Nanobody against a bacterial response regulatory domain: what each substitution did at the interface

Target, a Response regulatory domain-containing protein from Bacteria (possibly one domain of it): MANEIVLVYSDNSLVRAAIKRAITPSPSPESAPITIKEFATADALRGYFDDKGQAALVIVDGEATPEGGLGLARQLKDEIYQAPPIVGIIAREADRWLATWARVDAIAFHPIDPRALAREVAVLLTQKMVVSSASSQPSH

Starting nanobody, numbered sequentially from its first residue: QVQLQESGGGLVQAGGSLRLSCAVSGIISSTYKMYWYRQAPGKQRELVAIILTGGETVYADSAKGRFTISRDNTKNTVYLQMDNLKPEDTAVYYCNAARGDVEYWGQGTQVTVSS

The predicted pose of the binder on its target:
Amino acid sequence: MANEIVLVYSDNSLVRAAIKRAITPSPSPESAPITIKEFATADALRGYFDDKGQAALVIVDGEATPEGGLGLARQLKDEIYQAPPIVGIIAREADRWLATWARVDAIAFHPIDPRALAREVAVLLTQKMVVSSASSQPSH
Amino acid sequence: QVQLQESGGGLVQAGGSLRLSCAVSGIISSTYKMYWYRQAPGKQRELVAIILTGGETVYADSAKGRFTISRDNTKNTVYLQMDNLKPEDTAVYYCNAARGDVEYWGQGTQVTVSS
Repeated sequence: MANEIVLVYSDNSLVRAAIKRAITPSPSPESAPITIKEFATADALRGYFDDKGQAALVIVDGEATPEGGLGLARQLKDEIYQAPPIVGIIAREADRWLATWARVDAIAFHPIDPRALAREVAVLLTQKMVVSSASSQPSH
Repeated sequence: QVQLQESGGGLVQAGGSLRLSCAVSGIISSTYKMYWYRQAPGKQRELVAIILTGGETVYADSAKGRFTISRDNTKNTVYLQMDNLKPEDTAVYYCNAARGDVEYWGQGTQVTVSS
């Protein structure tokens, strides 16, 4: 089985390293292993999807510069048919509202708590597999 | 020393317009998320608008279609253009800059909309 691809966006290499440490080789002992693709710029991440790149999950740093991850997340959700689940990392409780505006599927906080981040990632990867099952959806 | 100085408030008749300014010194405003909040007497402070570091703008429902947030990086200044003002827009308006767990607030400027 090919590993699920998780995209990680931050301009800050220390943030990307903290995310990788939290979720590799997998977000939990029960989870399948993942492959991480790192992006230091928002343009590179958009380019990956423009080139028909696939991903099971995207993790964005809401504090990234010059382009913050929540604005990027909103754009991905608006432009990509059936966009992957997105985890947004924010620094302030006041920015929960901004994460909602961006339509992220889960939030995490700076400074990154590895166990909390890994838990959110594991949940979202599991929910994606459940949605692909033959089980009935509200629409049938 | 970081300062956020709001100006441009005042008394205006309903249907009128005002432009608020937030002059920023001590930091480069384009590297911060910049917010406008307002607080009416006896009410909780509420978000009005945000301009993100990438230039994206976000508005509360009460502001959509009437208010425009913008930034002039050459002047290190953030603006809130408020059109079609209503009496319920009466409040003290605050500028806020945030990056990570660091934030700064201005002193506020009074906007009063008469019916």

Every structure here was computed, and each verdict on binding comes from how favorable the predicted interface looked; nothing was measured.

1. The first variant combined K33Y, in the nanobody's CDR1, with I50V, T53I and Y59A in CDR2. It was predicted to bind more weakly than the starting design, which stayed the parent sequence. K33 had formed salt bridges with the target's E63 and D95, whereas Y33 H-bonded to the backbone of G62 and packed against L98. T53's side-chain H-bond to the backbone of P66 gave way to I53 packing on E63, T65 and G68, plus a backbone-backbone H-bond with G68. V50 kept its contact with W97, A59 lost a slight touch on W97, and binder R99 gained an H-bond to the backbone of E63. Losing a positive charge beside two acids may explain the drop, but four substitutions came together.

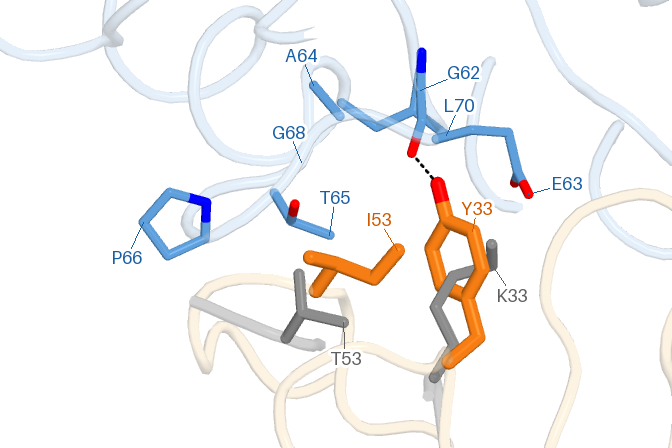
Close-up of K33Y and T53I, with the old side chains in gray, the new ones in orange and target residues including G62, E63, P66 and G68 in blue. Here and below, any dashes link polar atoms that lie close in one sampled model; the text goes by what most predictions agree on, which may be fewer bonds.

2. The next variant carried K33V, L52P, G54L and R99Q, spread over all three CDRs. Predicted affinity fell sharply, so the parent sequence was still the starting design. There, K33 bridged to E63 and D95, L52 packed on the target's L98 and W101, and G54 and R99 only grazed P66 and E63. The variant's computed structure was too uncertain to say what the new residues contacted. Valine cannot replace lysine's charge, which is one plausible contributor, though the four effects cannot be separated.

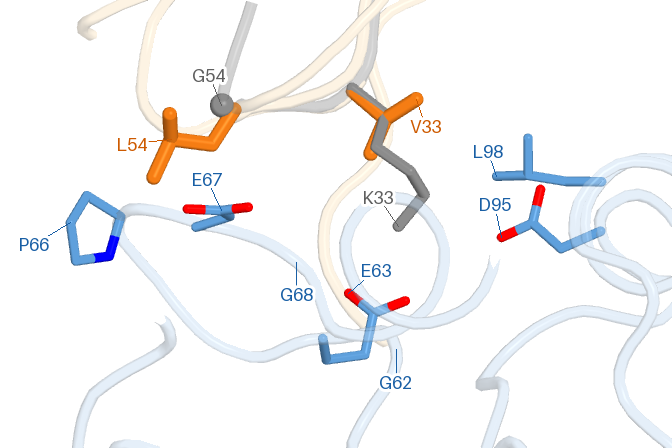
Close-up of K33V and G54L, with the variant laid onto the earlier design's pose and target residues including E63, D95, P66 and L98 drawn.

3. A single substitution followed: G100N, in CDR3. This variant was predicted to bind more tightly, and it became the new parent sequence. G100 had used its backbone to H-bond to the target's E63. N100 kept that backbone H-bond and added packing of its side chain on E63. The likely benefit is extra contact from a polar side chain that is at ease next to a charged residue, and here no other substitution shares the credit.

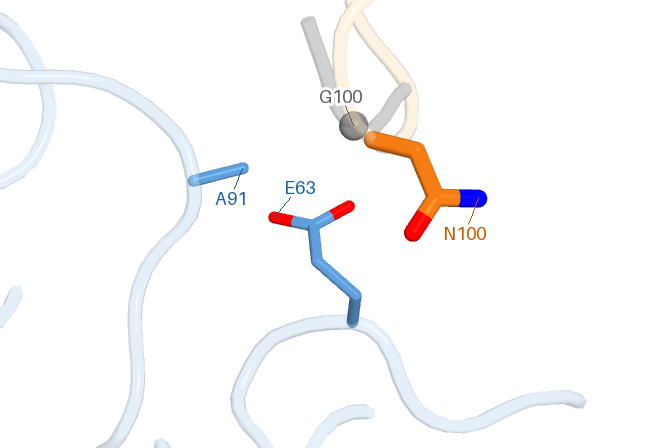
Close-up of G100N, with the target's E63 and A91 drawn.

4. V58I and Y59F, neighbors in CDR2, were then tried together. The variant was expected to be a weaker binder, and the parent sequence, with N100, was kept. I58 packed on the target's W97 and W101 just as V58 had, and F59 touched W97 as lightly as Y59 did. Elsewhere, binder L52 lost its packing on W101, while G54 gained a backbone-backbone H-bond with P66. Perhaps the larger isoleucine crowded L52 away from W101, but the pair was not separated.

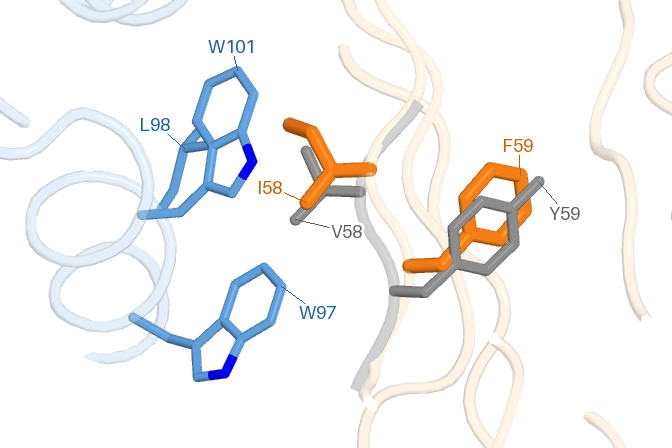
Close-up of V58I and Y59F, with the target's W97, L98 and W101 drawn.

5. V58I returned, this time with T53S, also in CDR2. The combination was predicted to be badly damaging, and the parent sequence did not change. Yet S53 still made the side-chain H-bond to the backbone of P66 that T53 had made, I58 still packed on W97 and W101, and binder T31 even gained packing on the target's T65. These contacts do not explain the size of the fall. All they show is that keeping a listed contact does not guarantee keeping predicted affinity.

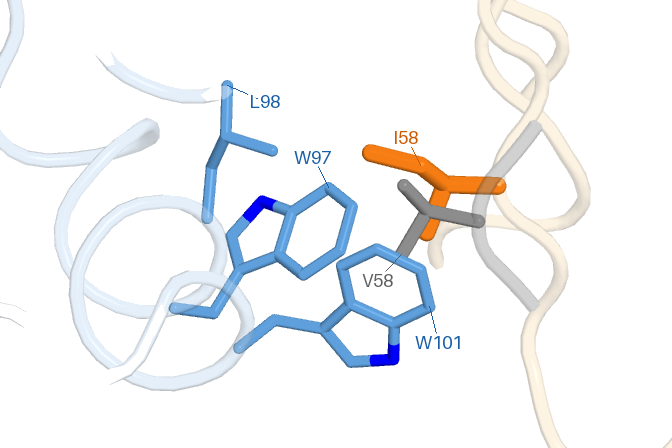
Close-up of V58I, with the target's W97, L98 and W101 drawn.

6. K33Y was tried again, now alongside T57Y in CDR2. Predicted affinity fell once more, and the parent sequence stayed in place. As before, Y33 exchanged the salt bridges with E63 and D95 for an H-bond to the backbone of G62 and packing on L98. T57 had brushed W101, while Y57 found no lasting contact. T31 gained packing on T65 and V58 on L98, but T53 lost its H-bond to the backbone of P66. E56 also moved away from the like-charged E67. The gains apparently did not make up for the lost charge pairing, although T57Y may have contributed.

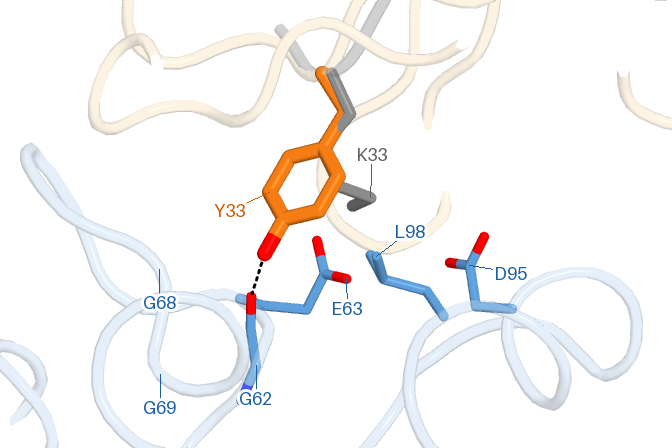
Close-up of K33Y, with target residues including G62, E63, D95 and L98 drawn.

7. Y59F came back with a different partner, N96Q in CDR3. The variant was predicted to be a stronger binder, and both substitutions passed into the parent sequence. The contacts give no obvious reason. N96 had H-bonded to the target's R92, whereas Q96 only touched it lightly, and F59 lost the faint contact Y59 had with W97. With two substitutions made at once, neither can be given the credit.

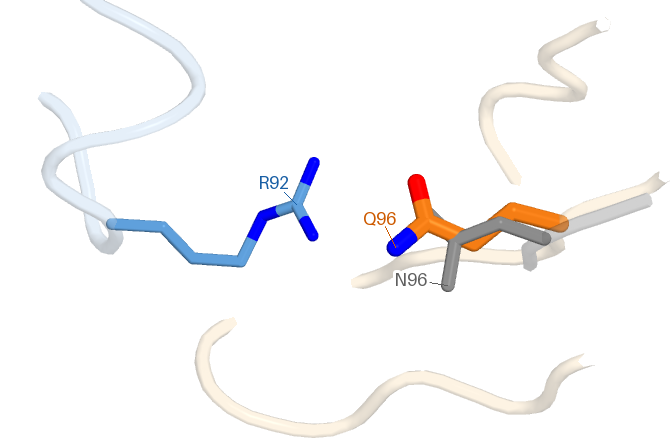
Close-up of N96Q, with the target's R92 drawn.

8. Next, F59Y put the original tyrosine back, together with D101R in CDR3. Predicted affinity was essentially unchanged, so the variant was not adopted and the parent sequence kept F59 and D101. Y59 regained its light touch on W97. D101 had grazed the target's A91 and R92, while the side chain of R101 reached the backbone of H110 and H-bonded there. That new H-bond brought no clear predicted gain, perhaps because it was offset elsewhere, and the pair looked tolerated rather than helpful.

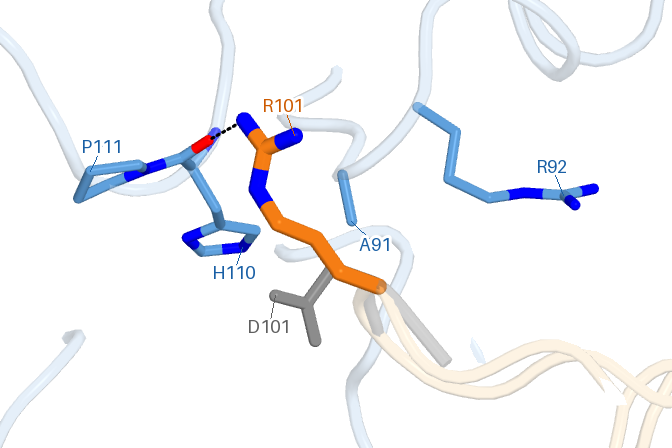
Close-up of D101R, with the target's A91, R92, H110 and P111 drawn.

9. Four substitutions were combined here: Y35H in CDR1 with E56R, V58P and F59Y in CDR2. The variant was predicted to bind more tightly, and all four entered the parent sequence. E56 had sat near the like-charged E67 while packing on G71. R56 packed on G71 and W101 and formed a salt bridge with the target's D78, despite lying close to the like-charged R74. P58 packed on L98 as well as W97 and W101. H35 kept an H-bond to R92 but not the one Y35 had made to D95, Y59 again touched W97, and K33 came near R92. Swapping a charge clash for a salt bridge is an attractive explanation, but it was not isolated from the other three changes.

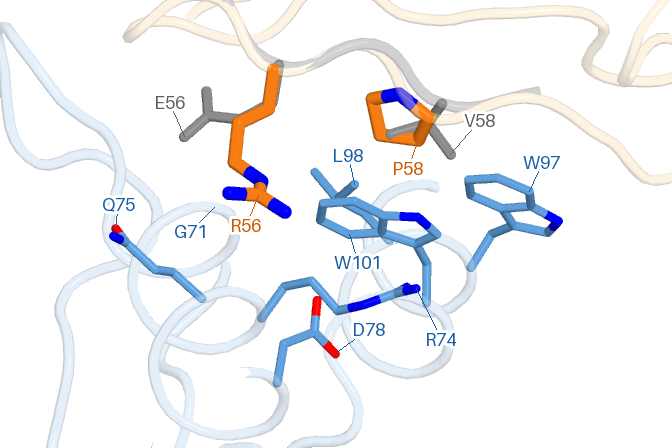
Close-up of E56R and V58P, with target residues including G71, D78, W97, L98 and W101 drawn.

10. G54A in CDR2 was paired with N100L in CDR3. Predicted affinity dropped by a large margin, leaving the parent sequence as it was. A54 packed on the target's E67, which G54 had merely touched, and L100 kept both the backbone H-bond to E63 and the packing on it. The contact list therefore looks almost intact. A greasy leucine is a poorer chemical match for charged E63 than asparagine, which may matter, but G54A could equally be responsible.

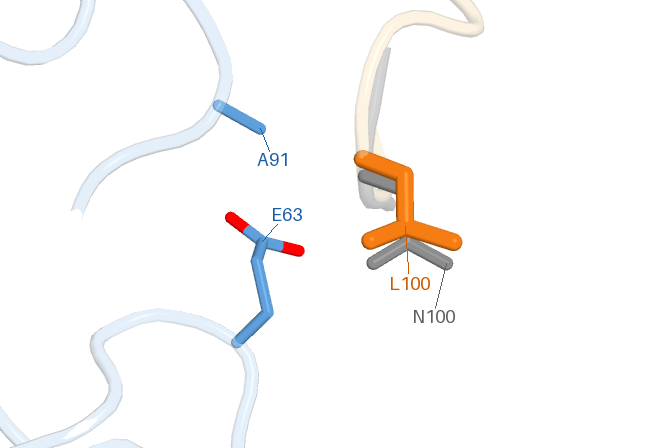
Close-up of N100L, with the target's E63 and A91 drawn.

11. T31E in CDR1 and P58Q in CDR2 made up the next variant. It was expected to be a far weaker binder, and the parent sequence held. T31 had packed on the target's T65, and P58 on W97, L98 and W101. The computed structure was too unsure to show where E31 and Q58 went. Placing a polar glutamine among nonpolar side chains is a plausible cost, though the effect of E31 cannot be set apart from it.

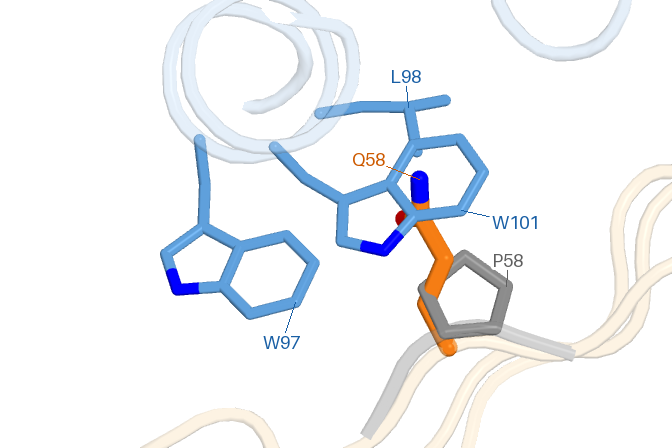
Close-up of P58Q, with the variant laid onto the earlier design's pose and the target's W97, L98 and W101 drawn.

12. P58Y was tested on its own. It was predicted to be severely damaging, and P58 remained in the parent sequence. P58 had packed on W97, L98 and W101, but no dependable contacts could be read for Y58. Tyrosine is aromatic and might seem suited to two tryptophans, but it is much larger than proline, so lack of room is a reasonable inference. Because nothing else changed, the predicted loss belongs to this substitution.

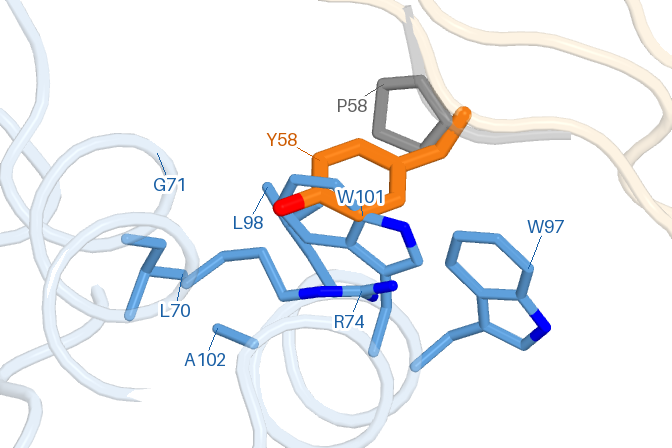
Close-up of P58Y, with the variant laid onto the earlier design's pose and target residues including G71, R74, W97, L98 and W101 drawn.

13. Y59Q in CDR2 was combined with A98V in CDR3. The variant was predicted to bind much more weakly, so the parent sequence went forward unchanged. V98 still packed on the target's R92, as A98 had, and binder I50 gained packing on L98. However, Q59 no longer touched W97, H35 lost its H-bond to R92, and E103 lost its packing there; K33 also moved away from R92. The bulkier valine may have disturbed the contacts around R92, but Y59Q was present too.

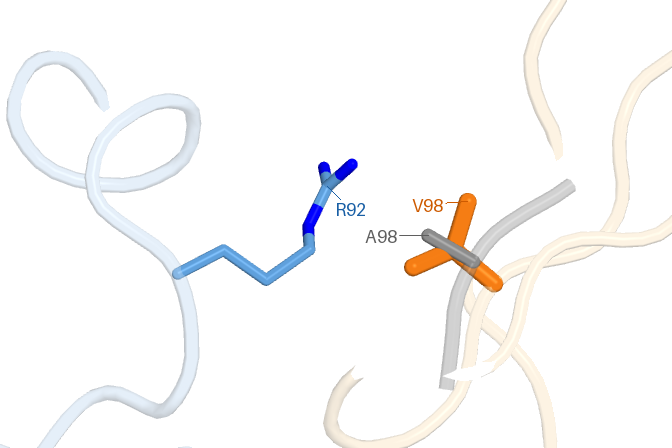
Close-up of A98V, with the target's R92 drawn.

14. K33Y, T53Q, R56Q and Q96Y were introduced together, touching all three CDRs. Predicted affinity fell steeply, and the parent sequence survived. In it, K33 paired with E63 and D95, T53's side chain H-bonded to the backbone of G68, R56 paired with D78, and Q96 H-bonded to R92. The variant's own contacts could not be resolved with confidence. Two positive charges that faced acidic target residues were removed, a likely part of the loss, but the individual shares are unknown.

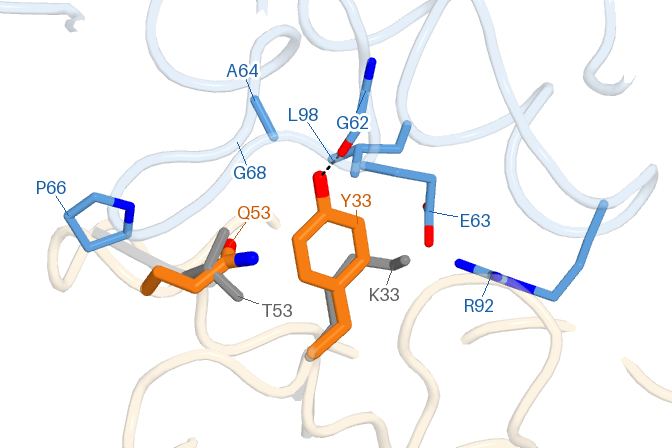
Close-up of K33Y and T53Q, with target residues including G62, E63, G68 and L98 drawn.

15. The next variant joined T31V in CDR1 to L52Y, G54P and R56Q in CDR2. It too was predicted to be a much weaker binder, and the parent sequence was retained. T31 had packed on T65, L52 on L98 and W101, and R56 on G71 and W101 while bridging to D78; G54 had only skimmed P66 and E67. No trustworthy placement emerged for the replacements. Neutral Q56 cannot form the salt bridge to D78, which may have contributed alongside the other three changes.

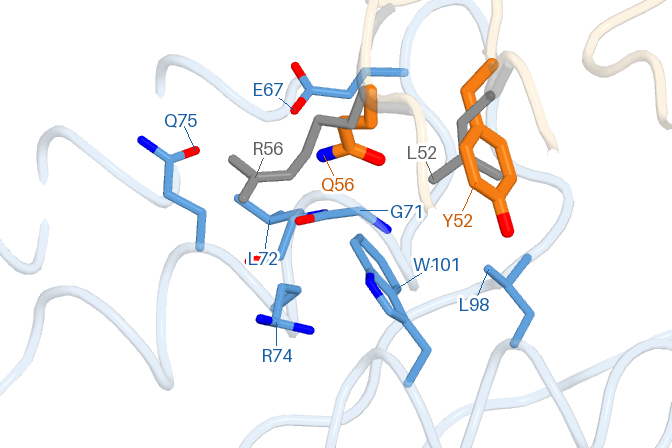
Close-up of R56Q and L52Y, with the variant laid onto the earlier design's pose and target residues including G71, D78's neighbor Q75, L98 and W101 drawn.

16. Last came P58G in CDR2 with E103Q in CDR3. The pair was predicted to be strongly damaging and was not carried forward. P58 had packed on W97, L98 and W101, and E103 had packed on R92 and formed a salt bridge with it. The model offered no reliable contacts for G58 or Q103. Glycine has no side chain to cover the nonpolar patch, a plausible cost, though the loss of E103's charge may have counted as well.

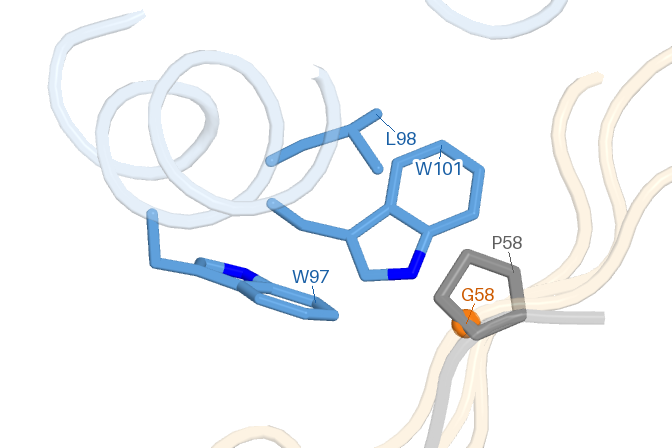
Close-up of P58G, with the target's W97, L98 and W101 drawn.

The best design overall was therefore the variant from paragraph 9. It differs from the starting nanobody by Y35H, E56R, V58P, N96Q and G100N, with Y59 back to its original identity, and it is predicted to bind far more tightly than the start.

Final nanobody: QVQLQESGGGLVQAGGSLRLSCAVSGIISSTYKMHWYRQAPGKQRELVAIILTGGRTPYADSAKGRFTISRDNTKNTVYLQMDNLKPEDTAVYYCQAARNDVEYWGQGTQVTVSS

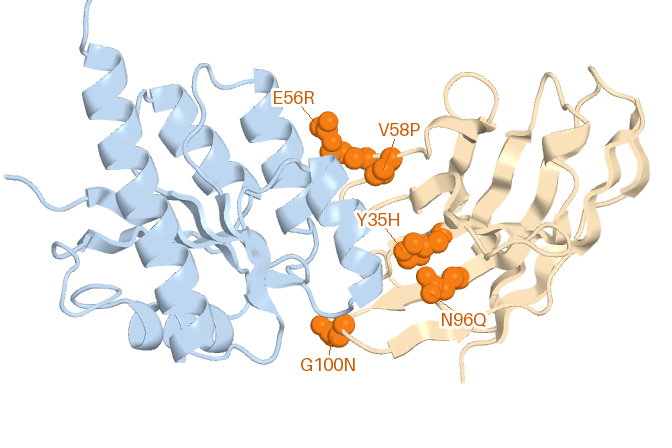
The whole final complex, with the target in pale blue, the binder in pale orange and the side chains that differ from the start as orange spheres.

What this target seems to want is a nonpolar center with well-placed charges around it. The center is W97, L98 and W101, covered in the final model by binder L47, I50, L52 and P58. Position 58 is the most demanding: the predictions favor compact, nonpolar proline, reject tyrosine outright, and went against every variant carrying isoleucine, glutamine or glycine there, though those had partners. L47 was never varied, so its importance rests on its contact alone.

For charge, keep a positive side chain at 33 to face E63 and D95; every variant that replaced K33 was predicted to be worse, always in company. Arginine at 56, facing D78, appeared in the best design, and both variants that neutralized it fell sharply, again with other changes. Glutamate at 103 suits R92, with only one combined test behind that advice. At 100, asparagine beside E63 was favored over glycine on its own, while leucine looked poor in combination. Around R92, Q96, H35 and the small A98 are sensible to keep, but none was isolated.

Position 59 accepted either tyrosine or phenylalanine in favorable backgrounds, so it matters less which of the two is used. At 53, threonine was never improved upon, even when serine kept its H-bond. Above all, avoid bulk or polarity at 58 and the loss of charge at 33 and 56, and do not take a preserved contact as proof of preserved affinity.